The target is a bacterial EthD domain-containing protein.

Target sequence: MFTMMTVIRKKPEITTEDFRRFMEFDYGPTYVGLPETREYIQHYLSDVMTDGAELPIDAIVKISFDSKEEMMKALQADSYKKAAKMREEFMRETSVGIHSAVVDKTLRLV

Starting nanobody, numbered sequentially along the chain: QVQLVESGGGLVQVGGSLRLSCVVSGSVDRFLIMGWYRQAPGKRREMVADIFITGSTFYAGSVKGRFTISRDNAKKTSYLQMNNVKPEDTGVYYCRLASNGVYWGQGTQVTVSS

In silico complex, binder last:
């Protein structure tokens, strides 16, 4: 199983309500529709305690594939190219907006 | 209530052109994504073209270079200009609006004949 986590920050001109509807009805389907996708989970977030640290995170997305090779195959799909365009339109740029990481290990302790 | 009404469908010759229109009525302040989808008999509905609030566009590979999506915000209308049509373009064309909800039109038939 090859799993990635992505931190997403919306563009400031997009409201939280519009962003969440976009994520559910437009962005999410581009990944769910990929034959290679095994798991896809979106977490919508609100700040609880911020002490002026970092910009708010609007979503964290988990996506899983059978392998890195299957993920690389999925990146060639038209729906992934559409998702990339949607990122440019609705999300902050990489330096402050989108950060993706590979999940090396998952531990369930309860 | 928000309604989407397509028009401009019909019979068109192979290699010909057709222009579809979608008029939005009701209280909609933001047009985040306006789009056109199509469904051929026995196939799944597929995306044809999207136009984003910024004016940027995205096309399915099968129509890129032949179809053009546009919008007129003052008229609350999106257009799909279909040029050099092919038999595989036959199907029911639906307009779609992403706003404070996702809305669909009832569809308009496009039939490409030789």
């Amino acid at each position: 199983m090859f799993t990635m986590m992505t931190v997403i920050r919306k563009k400031p001109e997009i409201t939280t309500e519009d962003f969440r509807r976009f994520m559910e009805f437009d962005y999410g389907p581009t990944y769910v529709g990929l034959p290679e996708t095994r798991e896809y989970i979106q977490h919508y977030l609100s700040d609880v305690m911020t002490d002026g640290a970092e910009l708010p995170i609007d979503a964290i997305v988990k996506i899983s594939f059978d392998s890195k090779e299957e993920m690389m195959k999925a990146l060639q799909a038209d729906s992934y190219k559409k998702a990339a365009k949607m990122r440019e339109e609705f999300m902050r740029e990489t330096s402050v907006g989108i950060h993706s990481a590979v999940v090396d290990k998952t531990l369930r302790l309860v | 209530q928000v309604q989407l009404v397509e028009s401009g469908g019909g019979l068109v010759q192979v290699g010909g052109s057709l222009r579809l229109s979608c008029v939005v009525s009701g209280s909609v302040d933001r047009f985040l994504i306006m789009g056109w989808y199509r469904q051929a008999p026995g196939k799944r509905r597929e995306m044809v073209a999207d136009i984003f609030i910024t004016g940027s566009t995205f096309y399915a590979g099968s129509v890129k270079g032949r179809f053009t999506i546009s919008r007129d915000n003052a008229k609350k209308t999106s257009y799909l200009q279909m040029n050099n049509v092919k038999p595989e373009d036959t199907g029911v064309y639906y307009c779609r609006l992403a706003s404070n909800g996702v809305y669909w039109g009832q569809g308009t038939q496009v039939t490409v004949s030789s």

All structures and binding effects described here are computed, not measured.

## Trial 1: position 102

The starting nanobody is the first working design. What does p.Val102Tyr, in its CDR3, do to binding?

Prediction: The variant ranks worse and is set aside. Val102 rests against the target's Phe25, whereas with tyrosine no reliable binding pose emerges. The larger ring may not fit beside Phe25.

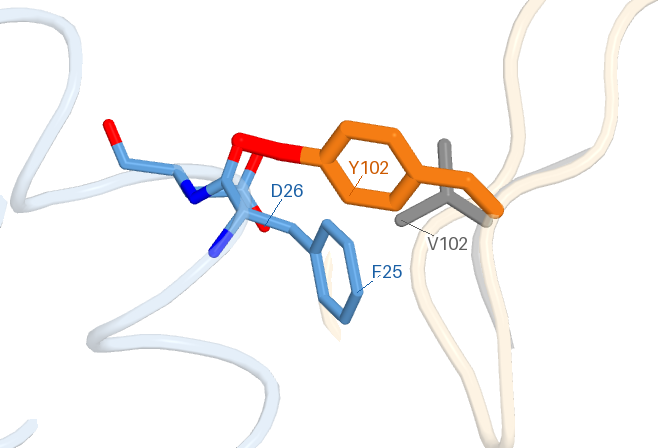
Close-up of p.Val102Tyr by target Phe25 and Asp26, with the old side chain gray, the new one orange and target residues blue. In every panel, a dashed line is a polar contact in that particular model; the discussion ignores those that don't recur across predictions.

## Trial 2: positions 30, 98 and 100

How does p.Arg30Asn + p.Ala98Thr + p.Asn100Arg, spanning CDR1 and CDR3, fare?

Prediction: The modelled interface improves, and this becomes the working design. Asn30 replaces a salt bridge to target Asp18 with a hydrogen bond. Where alanine only grazed target Asp26, Thr98 hydrogen-bonds to it and packs against both it and Phe25. Asn100 hardly reached target Arg21; Arg100 lies against it, despite their like charges, and forms a salt bridge with Glu17. Binder Leu32 also gains contact with target Phe22. No single mutation can be given the credit.

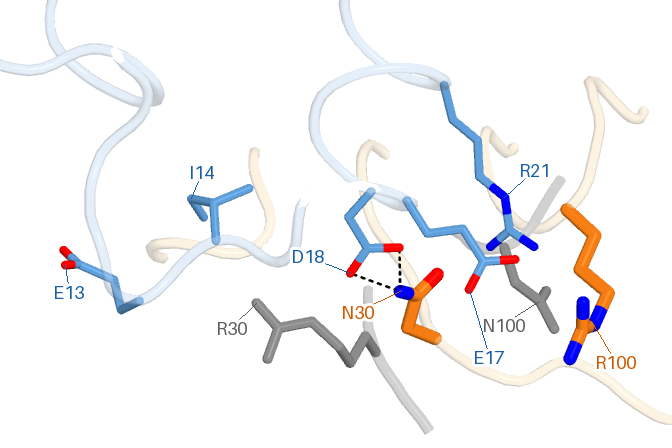
p.Asn100Arg and p.Arg30Asn near target Glu17, Asp18 and Arg21.

## Trial 3: positions 56, 58 and 99

What follows from p.Ser56Lys + p.Phe58Ile in CDR2, together with p.Ser99Gly in CDR3?

Prediction: The combination is predicted to impair binding severely and is dropped. Ser56 hydrogen-bonded to target Glu89, Phe58 covered Lys81, Lys82 and Lys85, and Ser99 brushed Arg21. The variant has no dependable pose. Losing the ring or adding a lysine near the target's lysines could be responsible, but the effects cannot be separated.

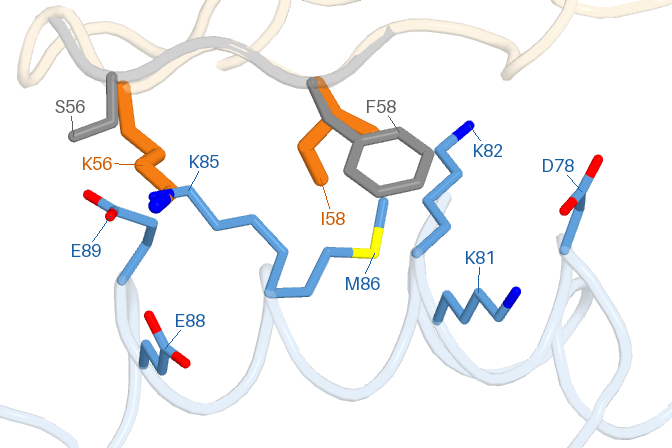
p.Phe58Ile and p.Ser56Lys laid onto the earlier pose, near target Lys81, Lys82, Lys85 and Glu89.

## Trial 4: position 29

What is the effect of p.Asp29Ser in CDR1?

Prediction: It ranks worse, so Asp29 stays. The aspartate forms a salt bridge with target Arg21, although it also lies near the negatively charged Asp18. Serine makes only glancing contact with Arg21. The attraction apparently outweighs the nearby repulsion.

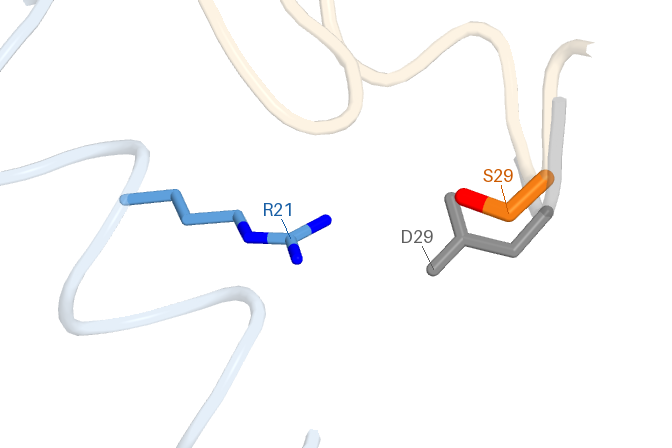
p.Asp29Ser beside target Arg21.

## Trial 5: position 32

Does exchanging isomers in CDR1, with p.Leu32Ile, matter?

Prediction: The mutation is predicted to be beneficial and joins the working design. Leucine packed against target Asp18, Phe22 and Phe90. Isoleucine keeps Asp18 and Phe90 but meets Arg21 in place of Phe22, while binder Thr54 gains packing against target Glu89. Branching closer to the backbone may seat the loop more snugly.

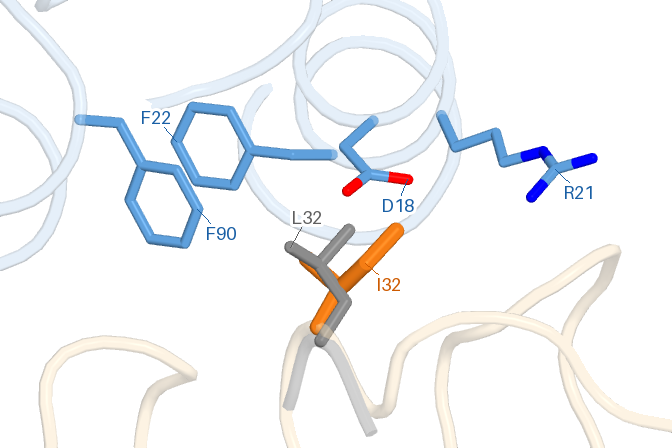
p.Leu32Ile among target Asp18, Arg21, Phe22 and Phe90.

## Trial 6: position 58

How does the design respond to p.Phe58Leu in CDR2?

Prediction: The modelled interface deteriorates sharply, and Phe58 is retained. Its ring lies across target Lys81, Lys82 and Lys85, and with leucine no convincing complex is found. A flat aromatic face suits the long hydrocarbon stems of lysines, so hydrophobicity alone is probably not enough.

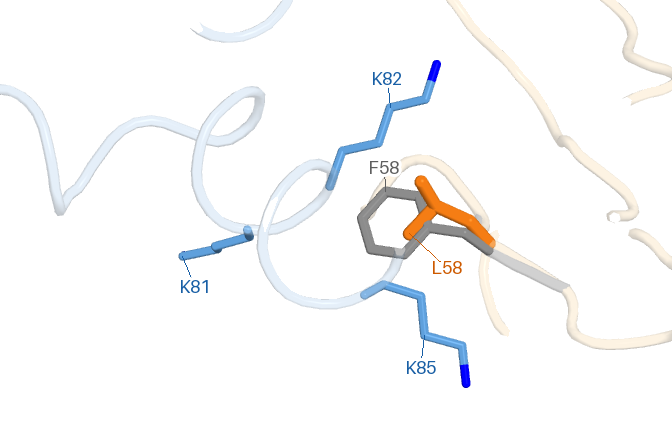
p.Phe58Leu laid onto the earlier pose, with target Lys81, Lys82 and Lys85.

## Trial 7: positions 29, 53 and 101

What happens with p.Asp29Asn + p.Ile53Leu + p.Gly101Ala, one mutation in each CDR?

Prediction: The set ranks worse and is not kept. Asn29 loses the salt bridge to target Arg21 and finds no lasting partner. Leu53 still packs against target Phe90, and Ala101, like glycine, just skims Phe25. Binder Arg100 gains a backbone hydrogen bond with Arg21, but Ile32 loses its packing on Arg21 and Thr54 its packing on Glu89. The missing charge is a plausible cause, given trial 4, though it is not isolated here.

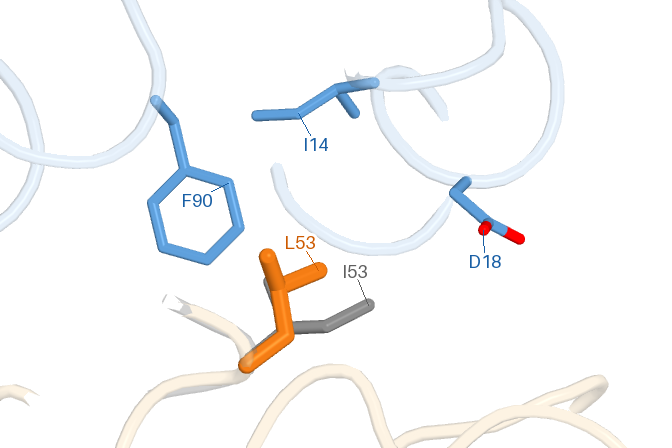
p.Ile53Leu near target Ile14, Asp18 and Phe90.

## Trial 8: position 33

What does a positive charge in CDR1, from p.Ile33Arg, bring?

Prediction: It is predicted to be strongly deleterious and is discarded. Ile33 packs against target Asp26 and Phe90. Arginine might in principle pair with Asp26, yet the variant yields no reliable pose. A long, charged side chain probably fits poorly in this partly hydrophobic spot.

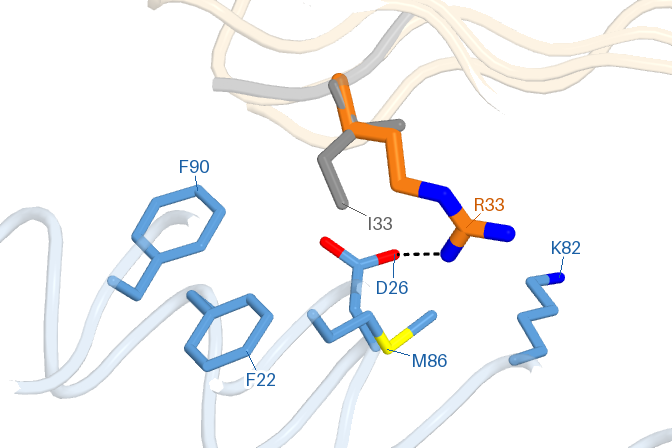
p.Ile33Arg with target Phe22, Asp26, Lys82, Met86 and Phe90.

## Trial 9: position 33

How does an aromatic residue, p.Ile33Phe, do at the same site?

Prediction: This variant ranks far worse, and Ile33 remains. Phenylalanine keeps contact with target Asp26 but lies against Met86 instead of Phe90. Together with the arginine result, this suggests a space shaped for a compact side chain.

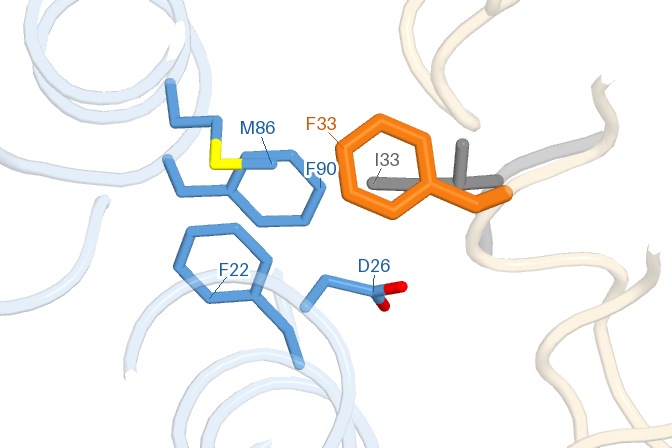
p.Ile33Phe with target Phe22, Asp26, Met86 and Phe90.

## Trial 10: position 52

What comes of exchanging one ring for another in CDR2, with p.Phe52His?

Prediction: The mutation is predicted to impair binding greatly and is rejected. Phe52 nestles among target Lys85, Met86, Glu89 and Phe90. Histidine keeps only Phe90 of these, instead touching Phe22 and hydrogen-bonding to Asp26. Binder Thr54 also loses packing against target Glu89, and Thr98 against Phe25. The smaller, polar ring seems unable to anchor CDR2 in the same place.

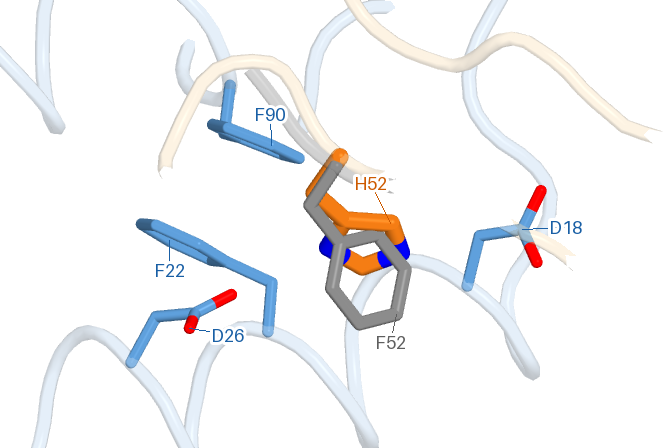
p.Phe52His near target Phe22, Asp26 and Phe90, with the old binder laid onto the new pose.

## Trial 11: position 96

What is the consequence of p.Arg96Met in CDR3?

Prediction: The modelled interface deteriorates badly, so Arg96 stays. Arginine forms a salt bridge with target Asp26 and a hydrogen bond to the backbone of Phe25. Methionine is also long but can supply neither, which likely explains why no credible pose is found.

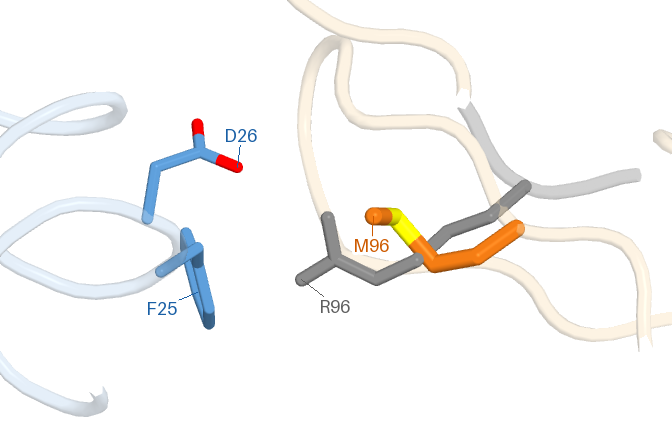
p.Arg96Met beside target Phe25 and Asp26.

## Trial 12: position 56

What does removing a CDR2 side chain, with p.Ser56Gly, do?

Prediction: It is predicted to improve binding and enters the working design. Serine packed against target Glu89 and hydrogen-bonded to it, whereas glycine scarcely reaches it. Elsewhere, binder Ile32 regains contact with target Phe22. The local contacts do not explain the gain; glycine may let the loop adopt a more favorable shape.

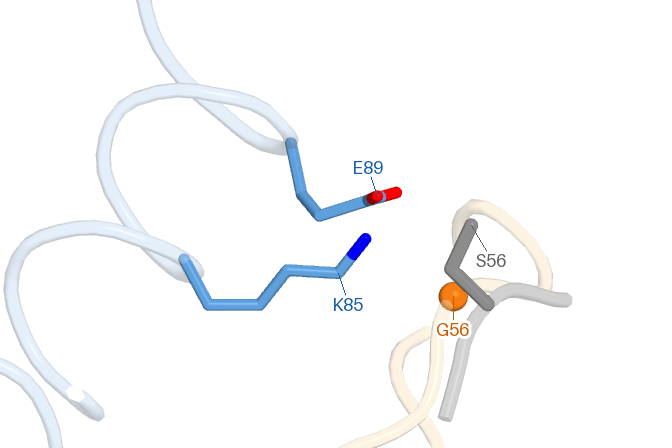
p.Ser56Gly near target Lys85 and Glu89.

## Trial 13: position 98

How does p.Thr98Gly, in CDR3, compare with the working design?

Prediction: It ranks much worse, and Thr98 is kept. Threonine packs against target Phe25 and Asp26 and hydrogen-bonds to the latter, while glycine retains just a trace of contact with Asp26. The binder shifts, breaking Asp29's salt bridge to target Arg21 and Ile33's contact with Phe90. Thr98 thus appears to help position the whole nanobody.

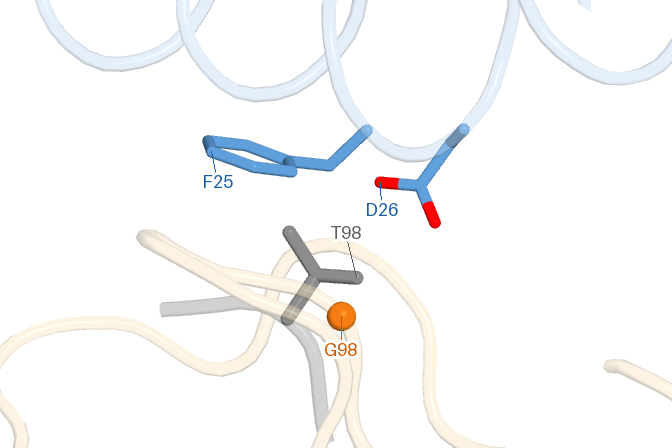
p.Thr98Gly beside target Phe25 and Asp26.

## Trial 14: positions 32, 53 and 56

What results from p.Ile32Leu + p.Ile53Arg + p.Gly56Ser, across CDR1 and CDR2?

Prediction: The combination is predicted to be highly deleterious and is dropped. Ile32 contacted target Asp18, Arg21, Phe22 and Phe90, Ile53 rested on Phe90, and Gly56 grazed Glu89. The variant has no trustworthy pose. Since Leu32 and Ser56 coexisted in earlier docked designs, the charged Arg53 beside Phe90 is the main suspect, though it is not tested alone.

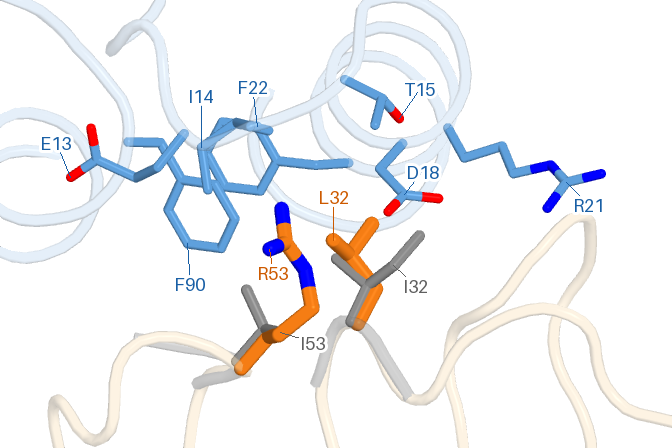
p.Ile32Leu and p.Ile53Arg laid onto the earlier pose, near target Asp18, Arg21, Phe22 and Phe90.

## Trial 15: position 52

How does an acidic residue in CDR2, from p.Phe52Asp, fare?

Prediction: The variant ranks far worse and is set aside. Phenylalanine's packing against target Lys85, Met86, Glu89 and Phe90 gives way to no dependable pose at all. Aspartate removes the ring and would put a negative charge near Glu89. As with histidine, the loss of hydrophobic bulk is a likely cause.

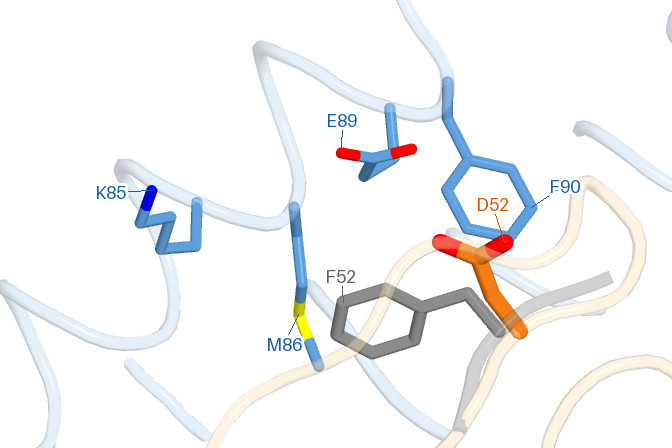
p.Phe52Asp among target Lys85, Met86, Glu89 and Phe90.

## Trial 16: positions 30, 31 and 56

What is the effect of p.Asn30Arg + p.Phe31Leu in CDR1, with p.Gly56Ser in CDR2?

Prediction: The modelled interface deteriorates markedly, and the working design stands. Arg30 replaces asparagine's hydrogen bond and packing with a salt bridge to target Asp18, and Ser56 again hydrogen-bonds to Glu89. Neither residue at position 31 holds a steady target contact. Meanwhile, binder Ile32 and Ile33 come away from target Phe22, and Thr54 loses packing against Glu89. The restored polar bonds seem not to repay the lost packing, but no single mutation can be blamed.

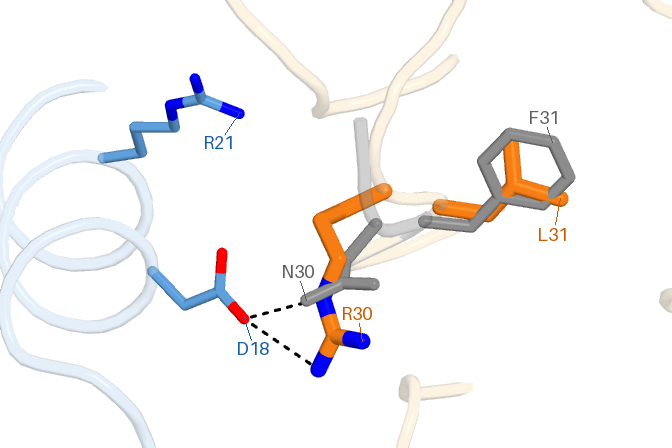
p.Asn30Arg and p.Phe31Leu with target Asp18 and Arg21.

## Trial 17: position 100

Does p.Arg100Lys, which keeps the charge in CDR3, change anything?

Prediction: It is predicted to impair binding substantially, so Arg100 remains. Arginine lies against target Arg21 despite their like charges, whereas lysine gives no reliable pose. The flat guanidinium groups of arginines can stack, and lysine may keep the repulsion without that compensation.

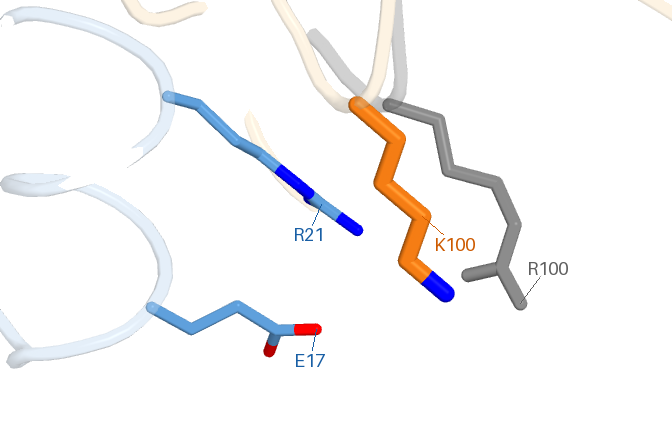
p.Arg100Lys laid onto the earlier pose, near target Glu17 and Arg21.

## Trial 18: position 30

What does p.Asn30Tyr do in CDR1?

Prediction: It ranks considerably worse and is not adopted. Tyrosine still packs against target Asp18 but lacks asparagine's hydrogen bond, and neighboring Asp29 loses its salt bridge to target Arg21. The bulky ring may displace this part of the loop.

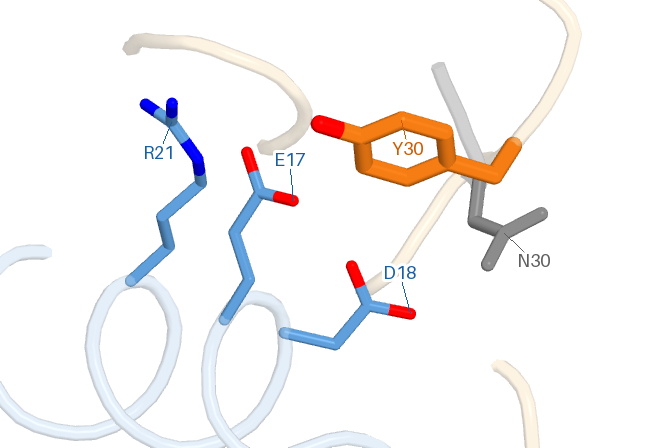
p.Asn30Tyr with target Glu17, Asp18 and Arg21.

## The final design and what the target favors

The best design, from trial 12, carries p.Arg30Asn + p.Leu32Ile + p.Ser56Gly + p.Ala98Thr + p.Asn100Arg. It ranks far better than the start, and its interface is predicted with confidence.

Final sequence: QVQLVESGGGLVQVGGSLRLSCVVSGSVDNFIIMGWYRQAPGKRREMVADIFITGGTFYAGSVKGRFTISRDNAKKTSYLQMNNVKPEDTGVYYCRLTSRGVYWGQGTQVTVSS

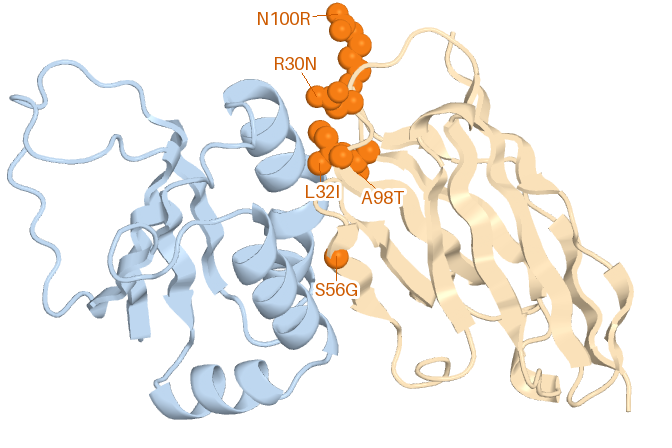
The final complex, with the target pale blue, the binder pale orange and side chains that differ from the start as orange spheres.

The predictions favor closely fitted hydrophobic side chains on this largely helical surface. Binder Ile32, Ile33 and Ile53 gather around target Phe90, with Ile32 and Ile33 also reaching Phe22. Phenylalanine is preferred at 52, against target Met86 and Phe90, and at 58, across Lys81, Lys82 and Lys85. The small Val102 suits target Phe25.

Polar positions are just as particular in the models. Arg96 and Thr98 hold target Phe25 and Asp26, Asp29 and Arg100 engage Arg21, and Asn30 hydrogen-bonds to Asp18. Binder Asp50 pairs with target Lys82 and Thr54 with Glu89, though neither is varied. At 56, glycine is favored over serine despite the lost hydrogen bond.

The predictions argue against extra bulk at 33 or 102, tyrosine at 30, polar residues at 52, and removing the charge at 29 or 96 or the side chain at 98. Even mild-looking exchanges, such as leucine at 58 or lysine at 100, are expected to cost binding.